Antibody variants against a DUF1918 domain-containing protein

The target was a DUF1918 domain-containing protein from Actinomycetota, possibly a single domain of it.

Target sequence: MRAEVGDRIVLKGPVLGEHGRDGEILEVRGAGGEPPYVVRWSDTGVLTLIFPGPDAVIHHYRRHLTKAGS

Starting antibody Fv, numbered sequentially along each chain: VH: EVQLVQSGAEVKKPGSSVKVSCKASGGSIRHYAFSWVRQAPGQGLEWMGAIVLGHDSINYAQKFQGRVTITADESTSTAYMELSSLRSEDTAVYYCARAIGFSHIIGYWGQGTLVTVSS VL: NFMLTQPHSVSESPGKTVTISCTRSSGITENFQVQWYQQRPGSAPTTVIYENSLRPSGVPDRFSGSIDSSSNSASLTISGLKTEDEADYYCQSFLISDIIHVFGGGTKLTVL

Here is the predicted structure of the unmutated complex.
Amino acid sequence: MRAEVGDRIVLKGPVLGEHGRDGEILEVRGAGGEPPYVVRWSDTGVLTLIFPGPDAVIHHYRRHLTKAGS
Amino acid sequence: EVQLVQSGAEVKKPGSSVKVSCKASGGSIRHYAFSWVRQAPGQGLEWMGAIVLGHDSINYAQKFQGRVTITADESTSTAYMELSSLRSEDTAVYYCARAIGFSHIIGYWGQGTLVTVSS
Amino acid sequence: NFMLTQPHSVSESPGKTVTISCTRSSGITENFQVQWYQQRPGSAPTTVIYENSLRPSGVPDRFSGSIDSSSNSASLTISGLKTEDEADYYCQSFLISDIIHVFGGGTKLTVL
Repeated sequence: MRAEVGDRIVLKGPVLGEHGRDGEILEVRGAGGEPPYVVRWSDTGVLTLIFPGPDAVIHHYRRHLTKAGS
Repeated sequence: EVQLVQSGAEVKKPGSSVKVSCKASGGSIRHYAFSWVRQAPGQGLEWMGAIVLGHDSINYAQKFQGRVTITADESTSTAYMELSSLRSEDTAVYYCARAIGFSHIIGYWGQGTLVTVSS
Repeated sequence: NFMLTQPHSVSESPGKTVTISCTRSSGITENFQVQWYQQRPGSAPTTVIYENSLRPSGVPDRFSGSIDSSSNSASLTISGLKTEDEADYYCQSFLISDIIHVFGGGTKLTVL
């Protein structure tokens, strides 16, 4: 699994039936874009250290050099 | 619902070691954080360390560094905590706990294992 | 490392509301995030609040959590107090930077 700062992570059910969640990756602590990640959850705004499993989905943020591309 | 079932109570002599097991139901333990937390008689909860299987992540509280070893066996869905060089102040109930989802947040608790260290 | 400070004990009558405070020691720049655990005598802890204010399935909505990041404080509020709420309550927080978990000293709630 590989991510960059600004990517979104989606955790799918059944996360024990609790709910799926999505959030923004604020830090990548593993080498080469690997976990763990620091994520801000969209539902709570809380920062969490995440060791995602293989069923997590990374949505890569389209990076632009100017604000017009953001 | 995940259930955590721990090994039975133990009586140990000072200077020996103890290894407590924690078996998880509800599927693979891979990618989940498992913490160990102890509670001496009449005292509060004290975090000892955690393991995240599949990420080679093991963290120990500084107080226990060098005496505690936390491991896990994915094939049996079992986490372990071993505490060495036991002393009387290590008499406590030892809890395993699993995180909520793939986070660090302690969510589900085992029933506890009493370890008594006496001469 | 940091410390979490809770009152040693609180008491209140059935049907009333009680608030248990949790204050993080100064000098920590990370956002304050709190979990709350209930422990009845002779039993394992159970989670009543996580991520400041979320309730696990099965925890009644009379349990609520809040945080005031500007004062490094958190609160567990129990309304409609029942005798079964008599327990020890622990706040817990962590440092993301060091992957360190710290529990508060615990608060004994007595329901008279």

All structures and binding outcomes here were computed, and none was tested by experiment.

The first round introduced light-chain p.Asn31Glu, which was computed to be favorable. The asparagine, in CDR-L1, had only grazed target Leu47, whereas the glutamate formed a salt bridge with target Arg40. Its longer reach and negative charge probably explained the gain, and the mutation entered the parent sequence, the best design so far.

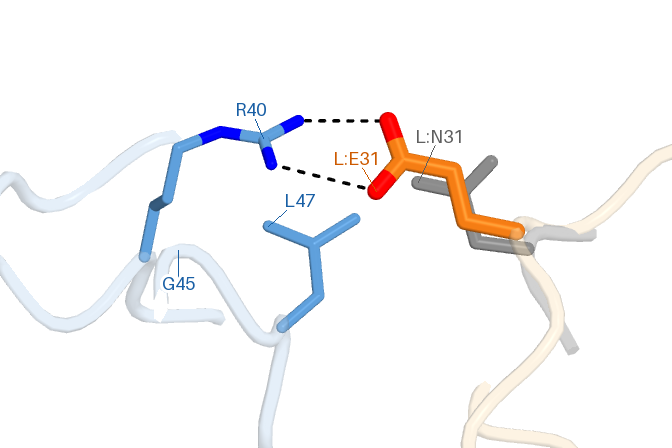
Light-chain p.Asn31Glu is shown near target Arg40 and Leu47, with the old side chain gray, the new one orange and target residues blue. Only one of the repeated predictions is pictured each time, with dashes for its possible hydrogen bonds; some don't hold up in repeat predictions, and the text doesn't count them.

Heavy-chain p.Phe102Tyr, in CDR-H3, gave a better predicted binder. Phenylalanine had packed against target Pro52 and Gly53 and shared a backbone hydrogen bond with Phe51. Tyrosine kept these contacts, extended the packing to target Leu11, Phe51 and Asp55, and hydrogen-bonded to Asp55. The added hydroxyl apparently supplied a polar partner without sacrificing the ring, although contacts also shifted elsewhere. The mutation was carried forward.

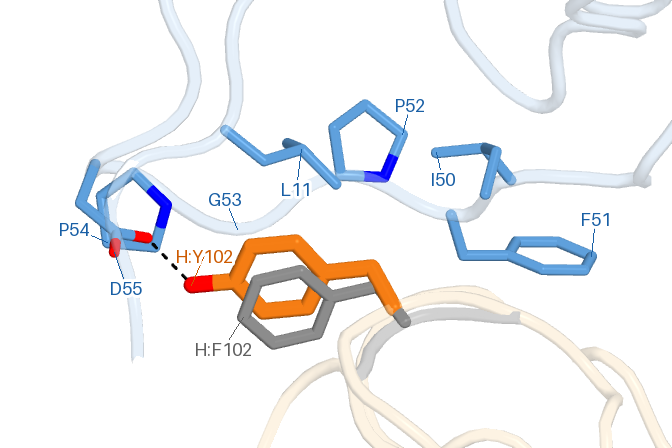
Heavy-chain p.Phe102Tyr is shown with target Leu11, Phe51, Pro52 and Asp55.

In the third round, light-chain p.Glu51Ile was computed to be strongly unfavorable. This CDR-L2 glutamate had formed a salt bridge with target Arg21, hydrogen-bonded to Thr44 and rested against Val46, despite the like charge of nearby Asp43. The variant could not be placed reliably on the target, so its contacts were unknown, but an isoleucine side chain could have supplied neither polar interaction. Glutamate stayed.

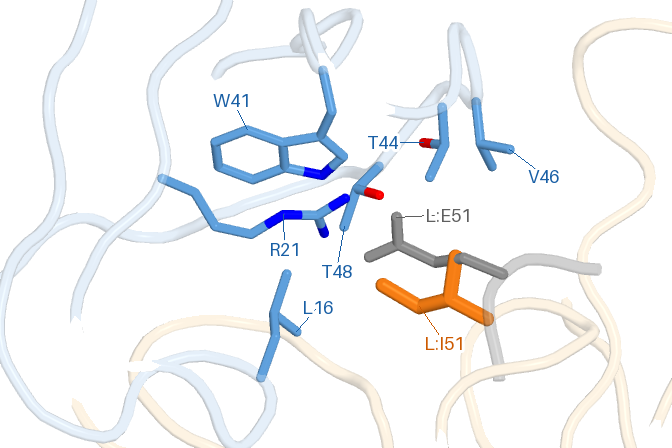
Light-chain p.Glu51Ile is shown with target Arg21, Thr44 and Val46.

Pairing heavy-chain p.His31Gln with light-chain p.Leu54Phe produced a much poorer predicted binder. The CDR-H1 histidine had lain against target Pro52, Gly53 and Pro54, and the CDR-L2 leucine against target Thr44, but both replacements made only glancing contact. The salt bridge to target Arg40 also disappeared, and light-chain hydrogen bonds were rearranged or lost. Neither mutation could be blamed alone, and neither was kept.

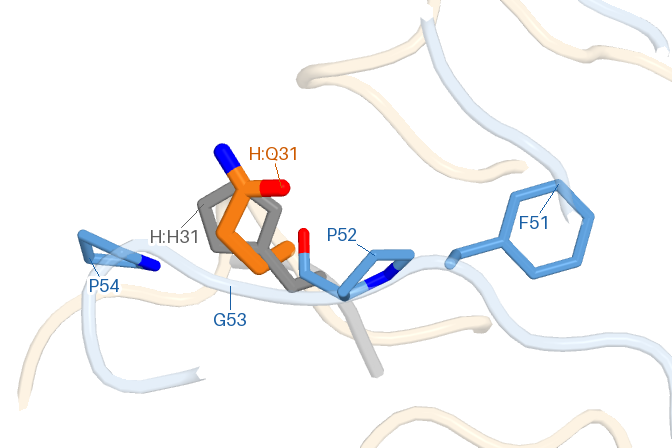
Heavy-chain p.His31Gln is shown beside target Pro52, Gly53 and Pro54.

Heavy-chain p.His31Tyr and p.Ser57Thr together left predicted binding about the same. The tyrosine touched target Gly53 and Pro54 but not Pro52, which heavy-chain His55 now engaged. In CDR-H2, threonine met target Phe51 as serine had. Contacts seemed mostly to have been redistributed, and the parent sequence stood.

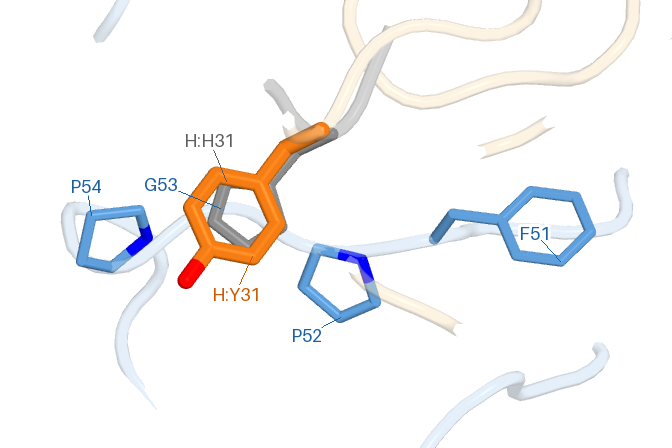
Heavy-chain p.His31Tyr is shown along target Phe51 to Pro54.

The light-chain framework mutation p.Tyr50Gln was computed to be roughly neutral. Tyrosine had packed against target Leu16 and hydrogen-bonded to its backbone, while glutamine merely brushed target Arg21. Heavy-chain packing on Leu16 was lost too, suggesting that this target loop residue contributed little. The mutation was not adopted.

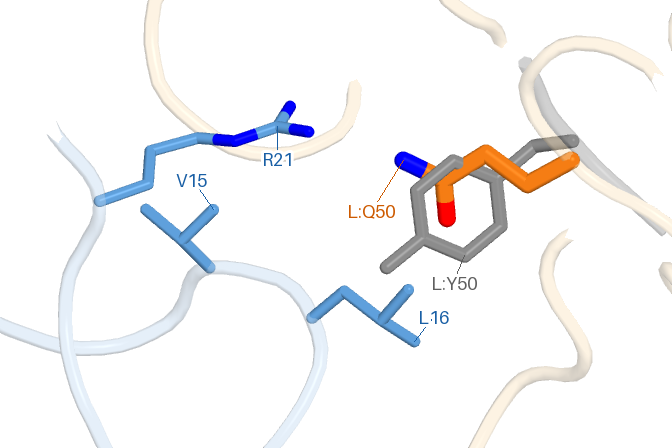
Light-chain p.Tyr50Gln is shown with target Val15, Leu16 and Arg21.

Round seven combined light-chain p.Phe94Tyr and p.Ser97Gly, with no clear change in predicted binding. Both lay in CDR-L3. Position 94 went from no stable contact to skimming target Leu47 through Leu49, and position 97 remained at the fringe of target Arg29. Such marginal involvement probably explained the tolerance, and both were set aside.

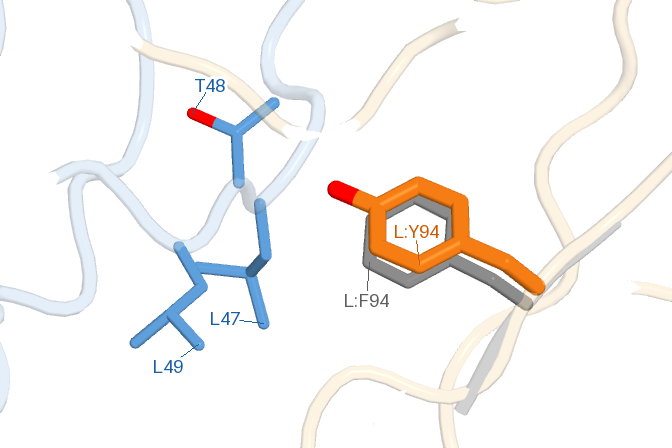
Light-chain p.Phe94Tyr is shown near target Leu47, Thr48 and Leu49.

Light-chain p.Ser97Asn yielded a comparable predicted binder. Asparagine hydrogen-bonded to target Arg29, which serine had scarcely reached, but some heavy-chain packing on target Pro35 and Leu16 fell away. Those losses, or the cost of stripping water from polar groups, may have offset the new bond. Serine was retained.

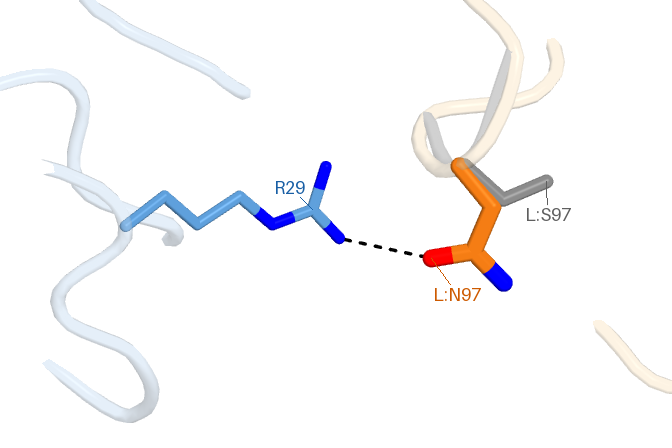
Light-chain p.Ser97Asn is shown beside target Arg29.

Heavy-chain p.His31Leu with light-chain p.Pro56Val was computed to be neither favorable nor unfavorable. Of the histidine's partners, leucine kept only target Gly53, and the CDR-L2 valine gave up the proline's contact with target Leu16. The lost packing appeared dispensable, and the parent sequence was unchanged.

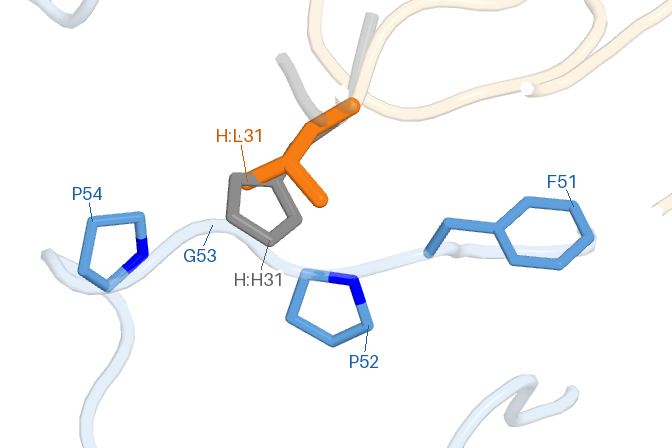
Heavy-chain p.His31Leu is shown with target Pro52, Gly53 and Pro54.

In round ten, light-chain p.Glu51Ala made a far poorer predicted binder. Alanine still touched target Val46 but lost the salt bridge to Arg21 and the hydrogen bond to Thr44, and relief from the nearby charge of Asp43 did not compensate. Since both a small and a bulky nonpolar residue had fared badly, the missing polar interactions were a likelier cause than size. Glutamate remained.

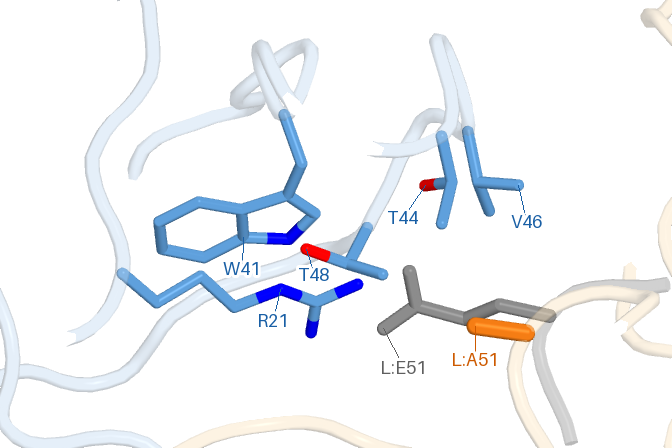
Light-chain p.Glu51Ala is shown among target Arg21, Thr44 and Val46.

Light-chain p.Glu51Thr and p.Ile96Tyr were jointly computed to be highly unfavorable. In the parent sequence, this CDR-L3 isoleucine had nestled against the target strand residues Val38, Leu47, Thr48 and Leu49. No dependable model of the new complex emerged. Losing the glutamate might have been enough, judging by earlier rounds, so the tyrosine's own effect was unresolved. Both mutations were dropped.

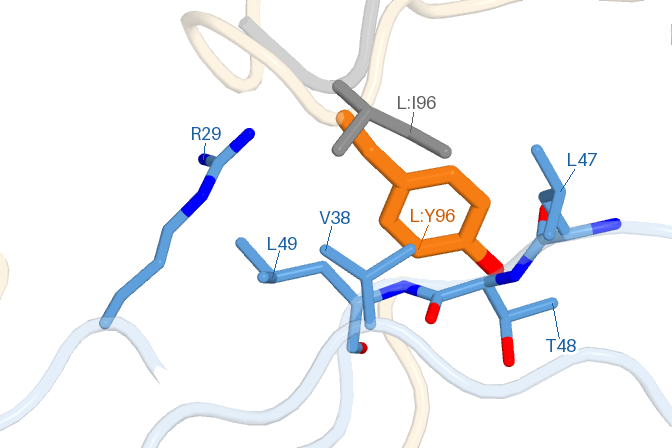
Light-chain p.Ile96Tyr is laid onto the earlier design's pose, near target Val38, Leu47 and Leu49.

Round twelve joined heavy-chain p.His31Tyr and p.His55Tyr, and the result was a better predicted binder. Tyr31 again covered target Gly53 and Pro54 while releasing Pro52. In CDR-H2, Tyr55 preserved the histidine's packing on target Pro35 and Phe51, added packing on Pro52 and hydrogen-bonded to its backbone. The neutral fifth round, which also included Tyr31, pointed toward Tyr55 as the source of the gain, but neither mutation was tested alone. Both entered the parent sequence.

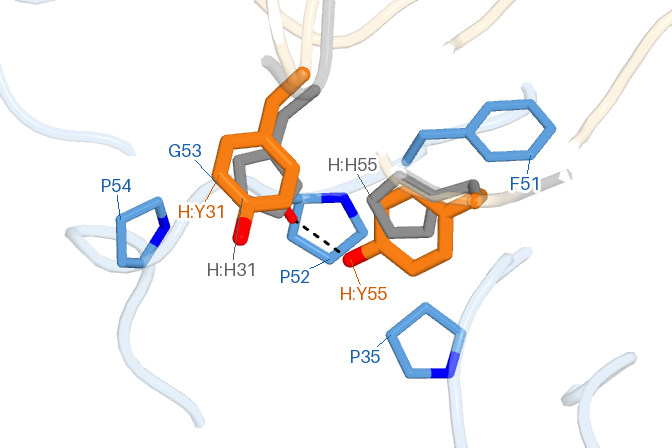
Heavy-chain p.His31Tyr and p.His55Tyr are shown with target Pro35 and Phe51 to Pro54.

Heavy-chain p.Tyr102Val was computed to be very unfavorable. Valine maintained the backbone hydrogen bond with target Phe51 and touched Leu11, Ile50 and Pro52, but lost the packing on Phe51, Gly53 and Asp55 and the hydrogen bond to Asp55. Together with the phenylalanine comparison, this suggested that the site rewarded a large ring tipped with a hydroxyl. Tyrosine was kept.

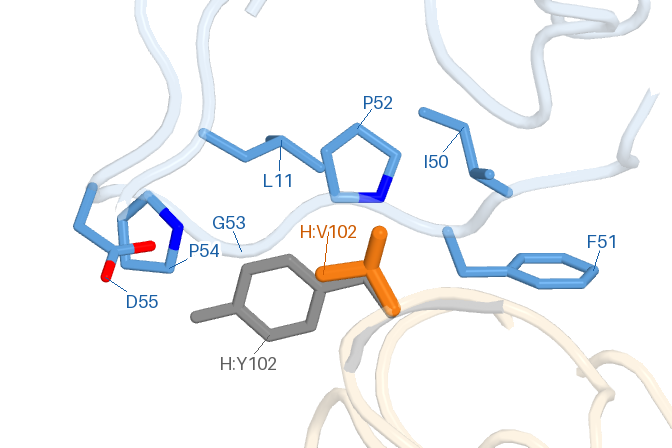
Heavy-chain p.Tyr102Val is shown with target Leu11, Ile50, Pro52 and Asp55.

With heavy-chain p.Tyr32Asn, predicted binding was essentially unaltered. The CDR-H1 tyrosine had made no lasting contact, whereas asparagine met target Leu16, and CDR-H3 gained contacts from target Leu16 to Glu18. Adding contacts to this loop seemed to matter as little as removing them had, and the mutation was not carried forward.

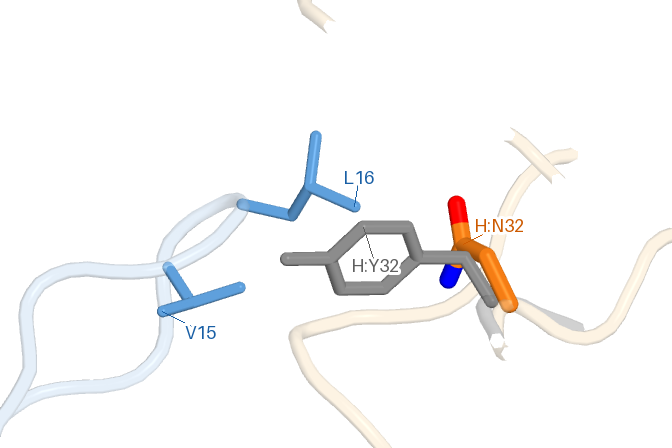
Heavy-chain p.Tyr32Asn is shown near target Val15 and Leu16.

Light-chain p.Ile96Gln resulted in a poorer predicted binder. The backbone hydrogen bond to target Arg29 survived, as did packing on Thr48 and Leu49, but glutamine traded packing on Val38 and Leu47 for hydrogen bonds to the backbone of Leu47 and Leu49. On this largely hydrophobic surface, polar bonds apparently could not replace a nonpolar fit. Isoleucine stayed.

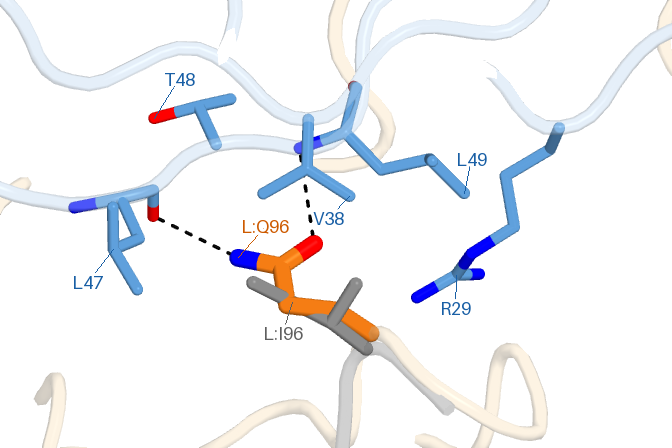
Light-chain p.Ile96Gln is shown with target Arg29, Val38, Leu47 and Leu49.

Heavy-chain p.Val52Ile, in CDR-H2, was computed to make little difference. Both side chains leaned on target Phe51, and the extra carbon found no new partner. The parent sequence kept valine.

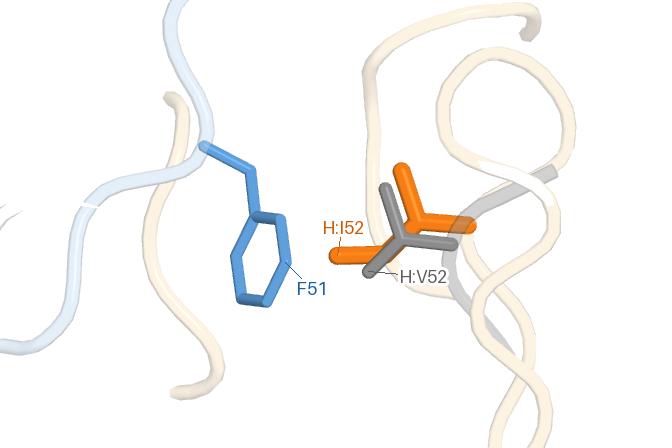
Heavy-chain p.Val52Ile is shown beside target Phe51.

Heavy-chain p.Tyr55Trp was computed to be unfavorable. Tryptophan retained the packing on target Pro35 and Phe51 and the hydrogen bond to the Pro52 backbone, but no longer packed against that proline. The bulkier indole may have fitted this loop less closely than tyrosine, and it was not adopted.

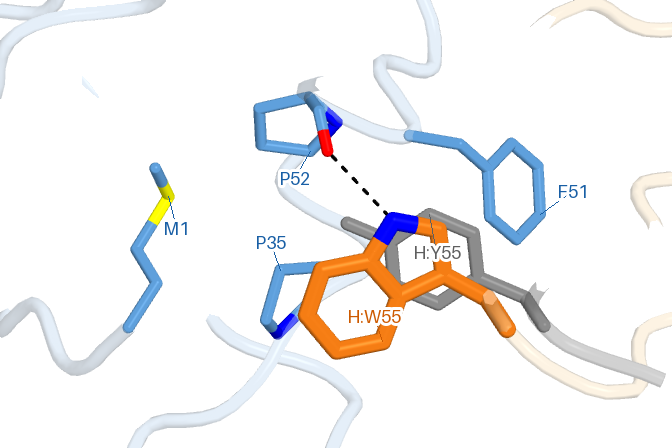
Heavy-chain p.Tyr55Trp is shown with target Pro35, Phe51 and Pro52.

The best design overall came from round twelve and was a far better predicted binder than the start, with a confidently modelled interface. It carried light-chain p.Asn31Glu and heavy-chain p.His31Tyr, p.His55Tyr and p.Phe102Tyr.

Final sequence: VH: EVQLVQSGAEVKKPGSSVKVSCKASGGSIRYYAFSWVRQAPGQGLEWMGAIVLGYDSINYAQKFQGRVTITADESTSTAYMELSSLRSEDTAVYYCARAIGYSHIIGYWGQGTLVTVSS VL: NFMLTQPHSVSESPGKTVTISCTRSSGITEEFQVQWYQQRPGSAPTTVIYENSLRPSGVPDRFSGSIDSSSNSASLTISGLKTEDEADYYCQSFLISDIIHVFGGGTKLTVL

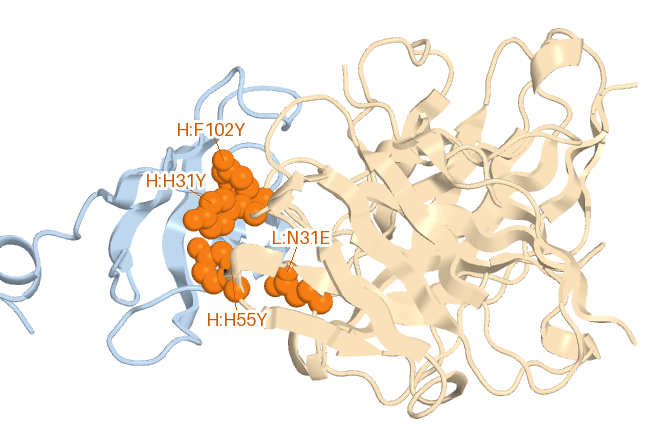
The whole final complex is shown with the target pale blue, the binder pale orange and the side chains that differ from the start as orange spheres.

On the heavy chain, the predictions favored tyrosines around the target loop from Phe51 to Asp55: one at position 102 to pack and hydrogen-bond with Asp55, and one at position 55 to fit against Pro35, Phe51 and Pro52. Heavy-chain position 31 accepted histidine, tyrosine or leucine in the combinations tried. On the light chain, they favored glutamates at positions 31 and 51, facing target Arg40 and Arg21 respectively, and a nonpolar isoleucine at position 96 against target Val38, Leu47 and Leu49.

The predictions argued most strongly against replacing light-chain Glu51 with a nonpolar residue or shrinking heavy-chain Tyr102 to valine, and also against glutamine at light-chain 96 and tryptophan at heavy-chain 55. Heavy-chain Gln31 combined with light-chain Phe54 was likewise very costly. Extra contacts with target Leu16 or Arg29 brought no clear predicted benefit.